Edits to a nanobody against Nuclear receptor 2C2-associated protein

The target was Nuclear receptor 2C2-associated protein: MTSVIKDASSIRVSSVLNRDVKQFGKKYMFDDDVETCWNSDSGLPQYVILDFTEPVHVNELRIKFQGGFVGKDCQVQASNGESEFTHVTDFYPEDINSLQVFKVNDFPKGSTKVKILFAGSTDFFGRITIYKLDLLGGVS

The starting nanobody, numbered sequentially rather than by an antibody scheme, was: QLQLVESGGGLVQAGGSMRLSCAASGSLIAIDGGWHRQAPGKQRELVAAIRGETIIYDDSVKGRFTISRDNTKNTVYLQMNSLKVEDTAVYYCARTVVTRRLHKYWGQGTQVTVSS

In silico complex, binder last:
């Protein structure tokens, strides 16, 4: 099981703090730098969407938040590119800074889109801060 | 660095009023502010928060508590009216700054005790 992040054709986020992509953009979740991060703006829900040119499967989600800006009532969702996103699994992060690992069971076959949905946040303005996001599985 | 100086608090009779203050000092400017409270044996919970023109209250304090700010003093205030015994808790100021990330700073806590 390997990271599928490198196989994504595009990655989108719900928002960026002050629209300042240069300082707070999505790329900082994937640069292996422990000091850089995506910072969302205010509002709920927040999300990350990954598109793939070939079907993928996901077995595990790894995510490192900034404490105080952690997702609540979160979901992994998937789509085959022609349908709306469907629920795959719920996950419930702790409000901590360390890397958290969540299993993903029964990931739908033929999926070409993956969405990580943060329905809430431990920040009451709905902000999310993520240092690292990784999806482990494979291209299939 | 940001340092928070909390003031106010103490003992008050049920039905009374009290005002908490949270002044931020240092070179960093806070973009929001709020109060959380923790009663003995309970988890810390939000009371009120303010960012720009947006204000949020926990349902248990709506209509009784008012959060406000004075940006010239880098201070947020919590006016607490119609206090109830269940409002008894340690109240913690929280402020958020933006550097390379969002970072939350916490005050040391202020005891509020409401007696019947």
């Amino acid at each position: 099981m390997t990271s599928v992040i490198k196989d994504a054709s595009s990655i989108r986020v719900s928002s960026v703090l002050n629209r300042d992509v240069k300082q707070f953009g999505k790329k900082y979740m994937f640069d292996d730098d422990v000091e850089t991060c995506w910072n969302s703006d205010s509002g709920l829900p927040q999300y990350v969407i990954l598109d793939f040119t070939e079907p993928v499967h996901v077995n595990e989600l790894r995510i490192k938040f900034q404490g105080g800006f952690v997702g609540k009532d979160c979901q992994v969702q998937a789509s085959n590119g022609e349908s709306e996103f469907t629920h795959v699994t719920d996950f419930y992060p702790e409000d901590i800074n360390s890397l958290q690992v969540f299993k993903v069971n029964d990931f739908p076959k033929g999926s070409t889109k993956v969405k990580i949905l943060f329905a809430g946040s431990t920040d009451f303005f709905g902000r999310i801060t993520i240092y690292k996001l990784d999806l482990l599985g494979g291209v299939s | 660095q940001l340092q928070l100086v909390e003031s106010g608090g103490g003992l008050v009779q049920a039905g009374g009023s009290m005002r908490l203050s949270c002044a931020a000092s240092g070179s960093l400017i806070a973009i929001d502010g709020g109060w959380h409270r923790q009663a003995p044996g309970k988890q810390r919970e939000l009371v009120a928060a303010i960012r720009g023109e947006t204000i949020i209250y926990d349902d248990s304090v709506k209509g009784r508590f008012t959060i406000s700010r004075d940006n010239t003093k880098n201070t947020v205030y919590l006016q607490m009216n119609s206090l109830k015994v269940e409002d008894t808790a340690v109240y913690y100021c929280a402020r958020t700054v933006v550097t390379r990330r969002l970072h939350k700073y916490w005050g040391q806590g202020t005891q509020v005790t409401v007696s019947s």

All structures and changes in binding described here were predicted by computer, and none was measured experimentally.

The first mutant combined A49N and R51L in the nanobody's CDR2 with H103K in CDR3, and computed binding stayed about level. Positions 49 and 51 still lay against target F125, but L51 gave up arginine's salt bridge to target D41 and hydrogen bond to S42. K103, like the histidine, only grazed the target. Elsewhere, binder R100 and R101 gained hydrogen bonds to target N39 and E35, while binder D32 lost contact with F125. The edits were not kept.

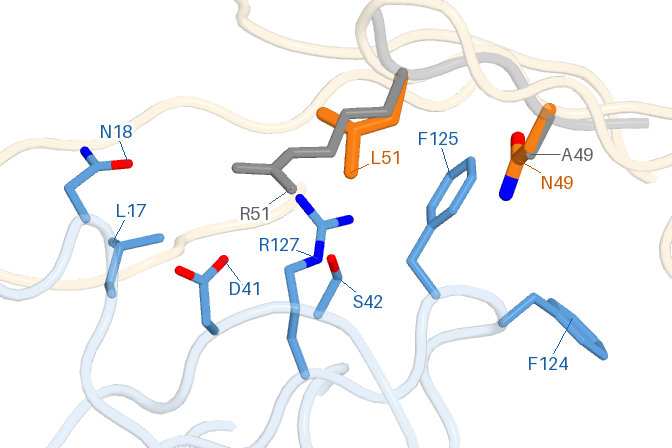
R51L and A49N near target D41, S42 and F125, with old side chains in gray, new ones in orange and target residues in blue. Throughout, dashed lines are the polar contacts of just the one model drawn; a bond that most other predictions lack is treated as absent in the text.

R51V, I56F and L102D together made a far poorer predicted binder and were dropped. In the parent sequence, I56 rested on target F124 and F125, and L102 on target L17, F69 and R127. The mutant could not be placed reliably. Putting a charge into leucine's largely nonpolar site may have been costly, but no single edit could be blamed.

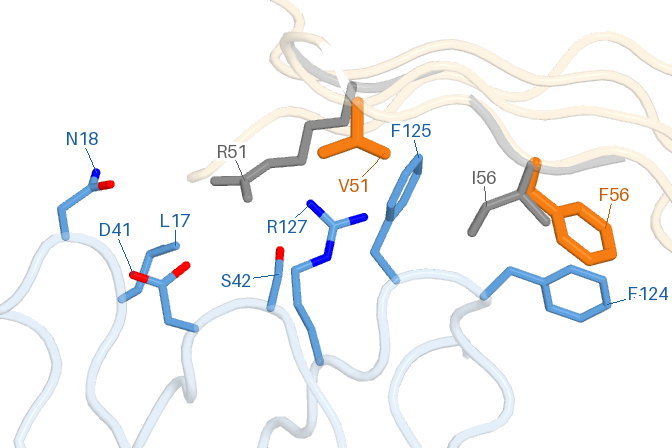
R51V and I56F, laid onto the parent's pose, near target D41, F124 and F125.

R51V alone was predicted to be harmful. Valine kept the contact with target F125 but could not replace the polar bonds to D41 and S42. Binder D32 also lost its contact with F125, while binder R101 gained one with target Q66. The short side chain probably offered too little in exchange, and R51 stayed.

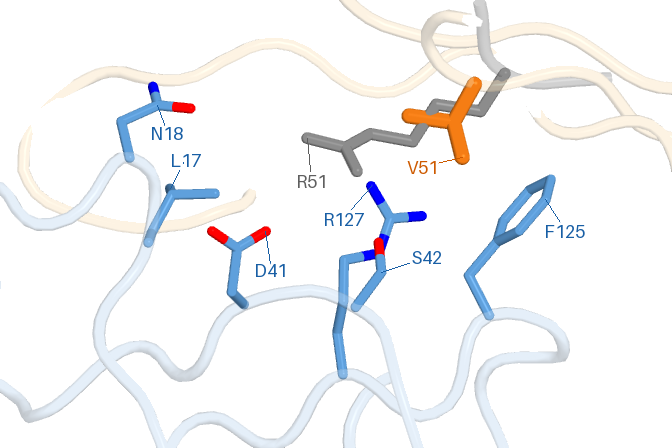
R51V beside target D41, S42, F125 and R127.

With A49M, computed binding went down. Both alanine and methionine touched target F125, so the contacts did not explain the loss, although the longer side chain may have been harder to fit beside the ring. Alanine was retained.

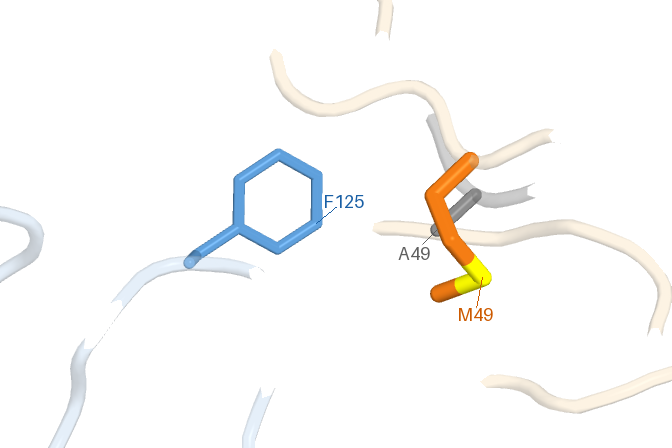
A49M beside target F125.

The combination of R51F, R101P and K104Y was predicted to be harmless, though no improvement. F51 traded polar bonds for packing against target L17, S42 and R127, in addition to F125. P101 still touched target Y131 but lost its hydrogen bond. Y104 lay against target G68 and F69, and a hydrogen bond replaced the salt bridge to D123. Binder V98 and L102 lost contact with L17, as did binder D32 with F125. Gains and losses may have cancelled, and the parent sequence was unchanged.

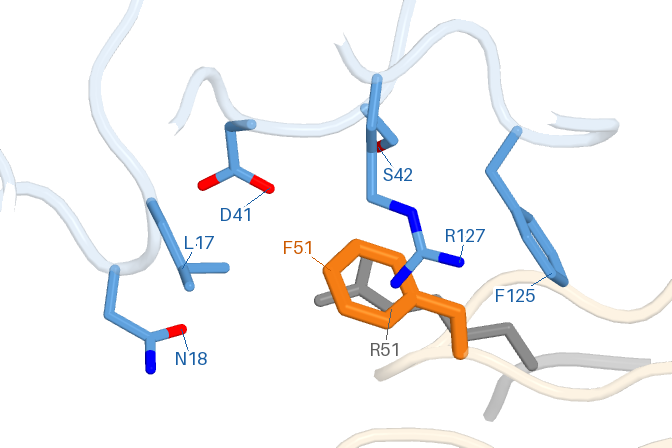
R51F among target L17, S42, F125 and R127.

L102V was predicted to destabilize the complex severely and was rejected. Leucine had fitted among target L17, F69 and R127, with its backbone hydrogen-bonded to N39. No dependable arrangement emerged for the mutant. Valine is shorter and branches next to the backbone, so the result suggested that shape mattered here as well as hydrophobicity.

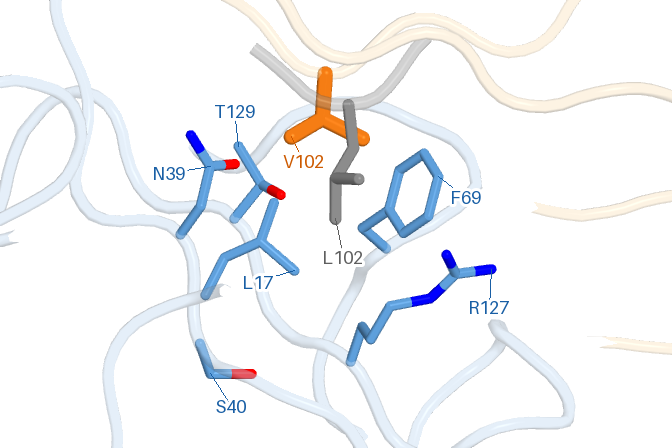
L102V near target L17, N39, F69 and R127.

R51L alone gave a better predicted binder. Leucine stayed against target F125, gave up the bonds to D41 and S42, and removed a positive charge from beside target R127. Binder D32 again lost its contact with F125. Relief of repulsion could not be the whole explanation, because valine had removed the same charge and fared worse. Leucine's greater reach plausibly suited the aromatic surface better. The same edit had brought no net gain alongside A49N and H103K, showing how companions can mask a benefit. This mutant became the parent sequence.

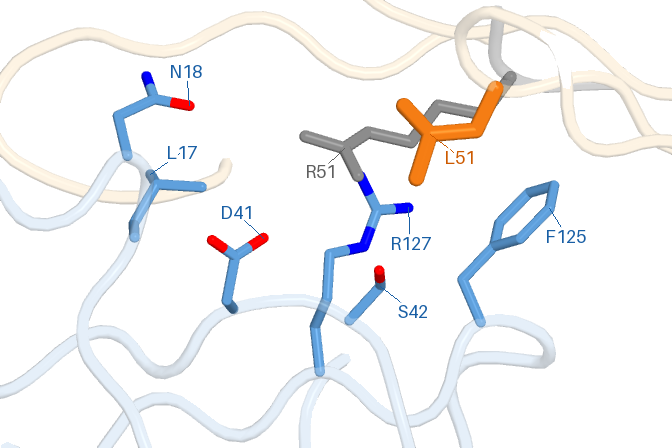
R51L beside target D41, S42, F125 and R127.

R100L left computed binding essentially unchanged. The arginine had only brushed target F24, C37 and N39. L100 formed a hydrogen bond to N39 through its backbone, which requires no particular side chain. The edit was not adopted.

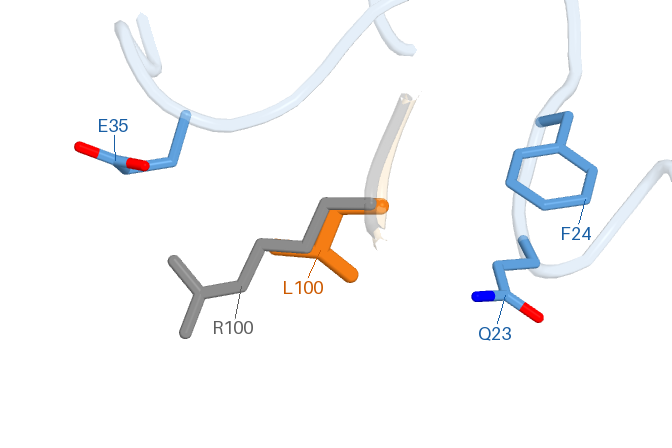
R100L near target Q23, F24 and E35.

When L51Y, T96E and R101Y were made together, computed binding fell steeply. The original residues had contacted target F125, F69 and Y131, respectively, and the mutant's placement was too uncertain to interpret. A glutamate against F69 or crowding by either tyrosine could have been responsible. None of these edits went forward.

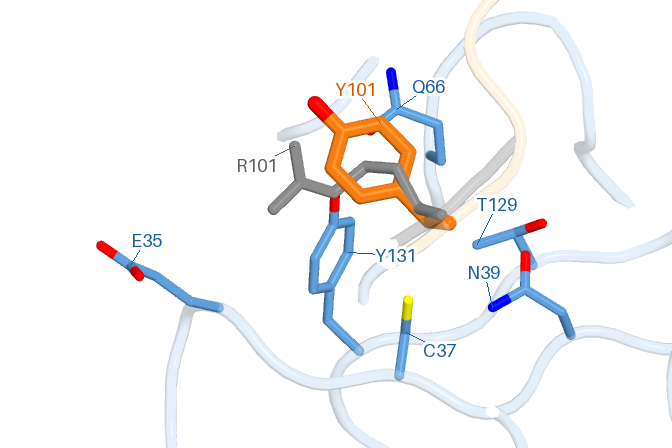
R101Y near target E35, C37, Q66 and Y131.

R100T was predicted to be neutral. Threonine made only glancing contacts with target Q23, F24, E35, C37 and N39. Together with the leucine result, this suggested that the side chain at binder position 100 contributed little. The parent sequence kept its arginine.

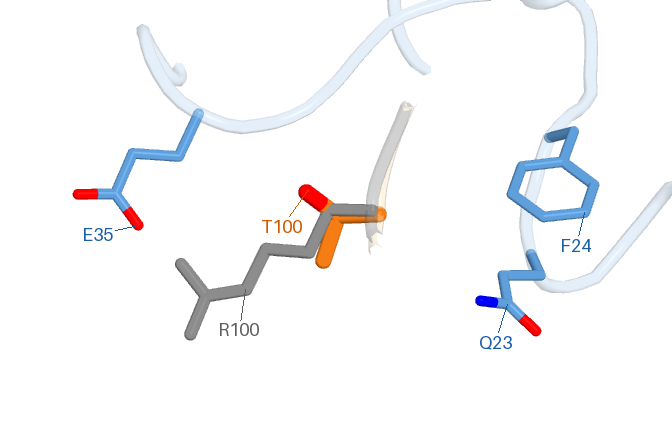
R100T near target Q23, F24 and E35.

L102T produced a poorer predicted binder and was set aside. Threonine hydrogen-bonded to target N39 and touched F69 and T129, but lacked leucine's packing against L17 and R127. Binder K104 also lost its salt bridge to target D123, while binder R101 gained contact with target E35. Like valine, threonine was probably too short to fill the site.

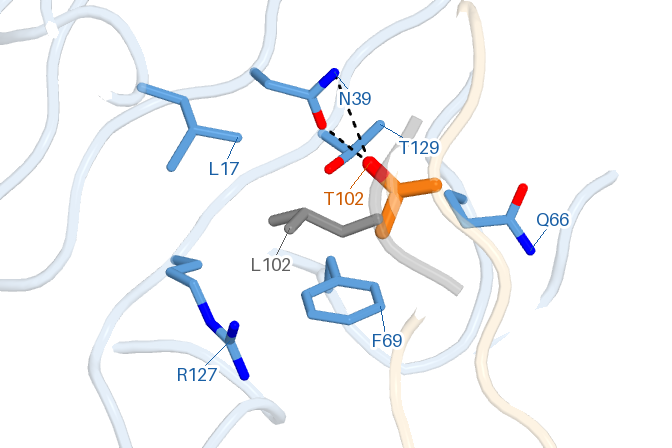
L102T among target L17, N39, F69, R127 and T129.

D32Y, in CDR1, was predicted to be very harmful. Aspartate had formed a salt bridge with target R127, despite lying near the negative charge of target D123. The mutant had no trustworthy binding geometry, leaving the cause unclear, but the bulky ring may not have fitted. D32 remained.

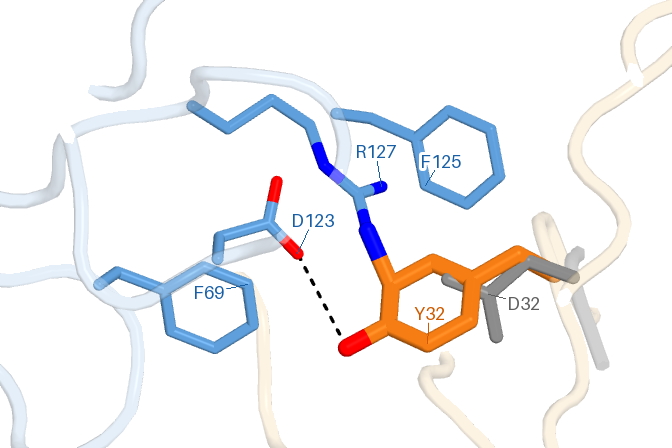
D32Y near target F69, D123, F125 and R127.

With K104R, computed binding went up. Arginine preserved lysine's contact with target F69 and salt bridge to D123, and added a hydrogen bond to the backbone of target G68. Its broad guanidinium group can engage several partners at once, which may have outweighed its closeness to the positive target R127. Meanwhile, binder R101 gained a hydrogen bond to target Q66, and binder T96 lost contact with F69. K104R joined R51L in the parent sequence.

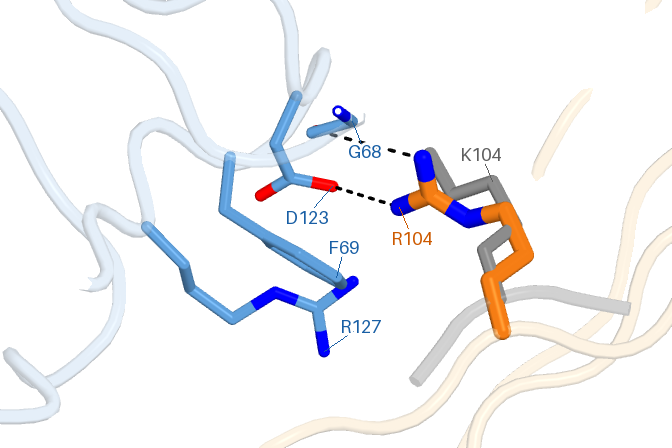
K104R beside target G68, F69, D123 and R127.

I29R, R101A and H103Y were together predicted to stabilize the complex. Position 29 had no consistent target contact before or after. A101 surrendered arginine's hydrogen bonds to target Q66 and Y131 and its packing against C37 and Q66, whereas Y103 settled against Q66, where histidine had made no lasting contact. Binder T96 regained target F69, and the backbone of binder R100 bonded to target N39. The tyrosine contact or a resettling of CDR3 might have helped, but no edit was tested separately. All three were carried forward.

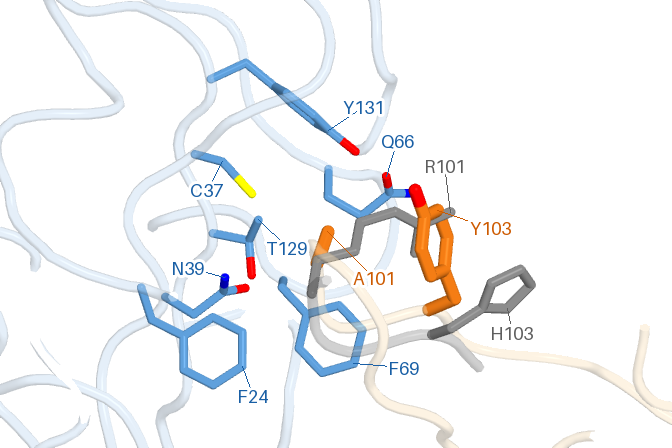
R101A and H103Y near target C37, N39, Q66 and Y131.

The mutant carrying D32E, A49F and V98S was a much poorer predicted binder and was discarded. In the parent sequence, D32 paired with target R127, A49 touched target F125, and V98 lay against target L17 and F24. The new contacts could not be modelled with confidence. Extra bulk at 49, a longer acid at 32 and lost hydrophobic contact at 98 were all possible causes.

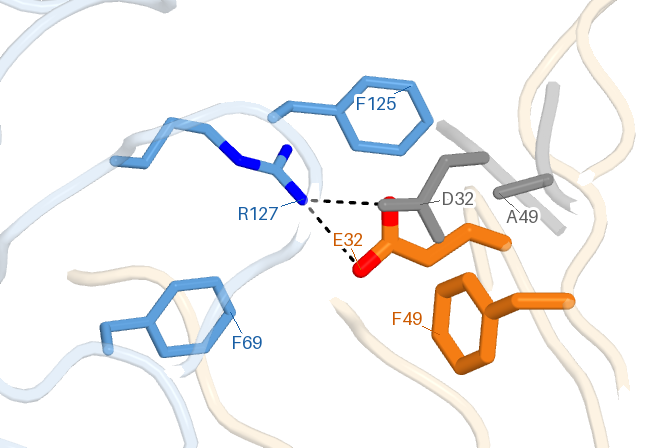
D32E and A49F near target F69, F125 and R127.

D32S was predicted to be harmless. Serine replaced the salt bridge to target R127 with a hydrogen bond and removed the negative charge near target D123. A charge was therefore apparently dispensable here, which made size the likelier problem with tyrosine. With no gain, the edit was not kept.

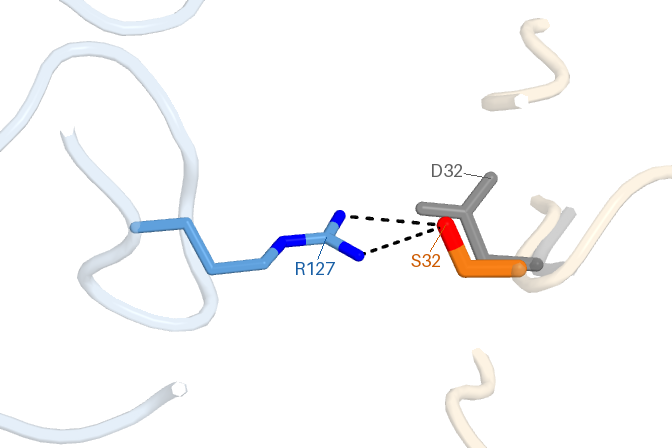
D32S beside target R127.

The best design carried I29R, R51L, R101A, H103Y and K104R. It was a far better predicted binder than the starting nanobody, and its interface was modelled with confidence.

Its sequence was: QLQLVESGGGLVQAGGSMRLSCAASGSLRAIDGGWHRQAPGKQRELVAAILGETIIYDDSVKGRFTISRDNTKNTVYLQMNSLKVEDTAVYYCARTVVTRALYRYWGQGTQVTVSS

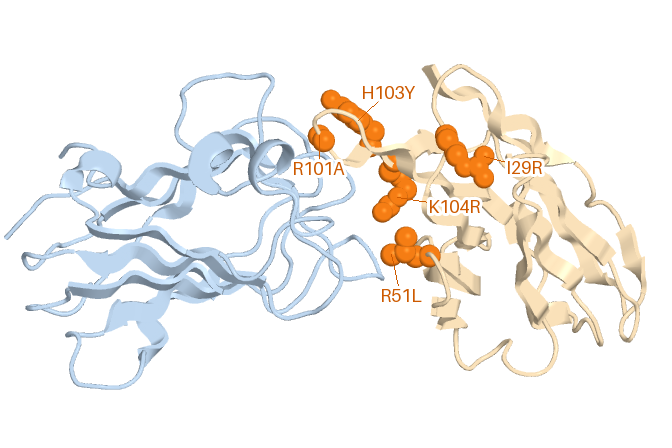
The whole final complex, with the target in pale blue, the binder in pale orange and side chains that differ from the start as orange spheres.

Overall, the predictions favored a binder that covered two hydrophobic areas of this target. Binder H36, L46, A49, L51, T54 and I56 covered target F124 and F125, while binder T96, V98 and L102 covered target L17, F24 and F69. Shape appeared to matter in both areas: leucine was preferred to arginine or valine at 51, alanine to methionine at 49, and leucine to valine or threonine at 102.

Around these areas, the predictions favored arginine at binder position 104, reaching target D123 and the G68 backbone, and a small polar residue, aspartate or serine, at 32 facing target R127. Tyrosine at 103 against target Q66 was favored as part of a group with alanine at 101 and arginine at 29, and position 100 tolerated varied side chains. The clearest things to avoid for predicted binding were bulky residues at 32 and 49, and short side chains that branch next to the backbone at 51 and 102.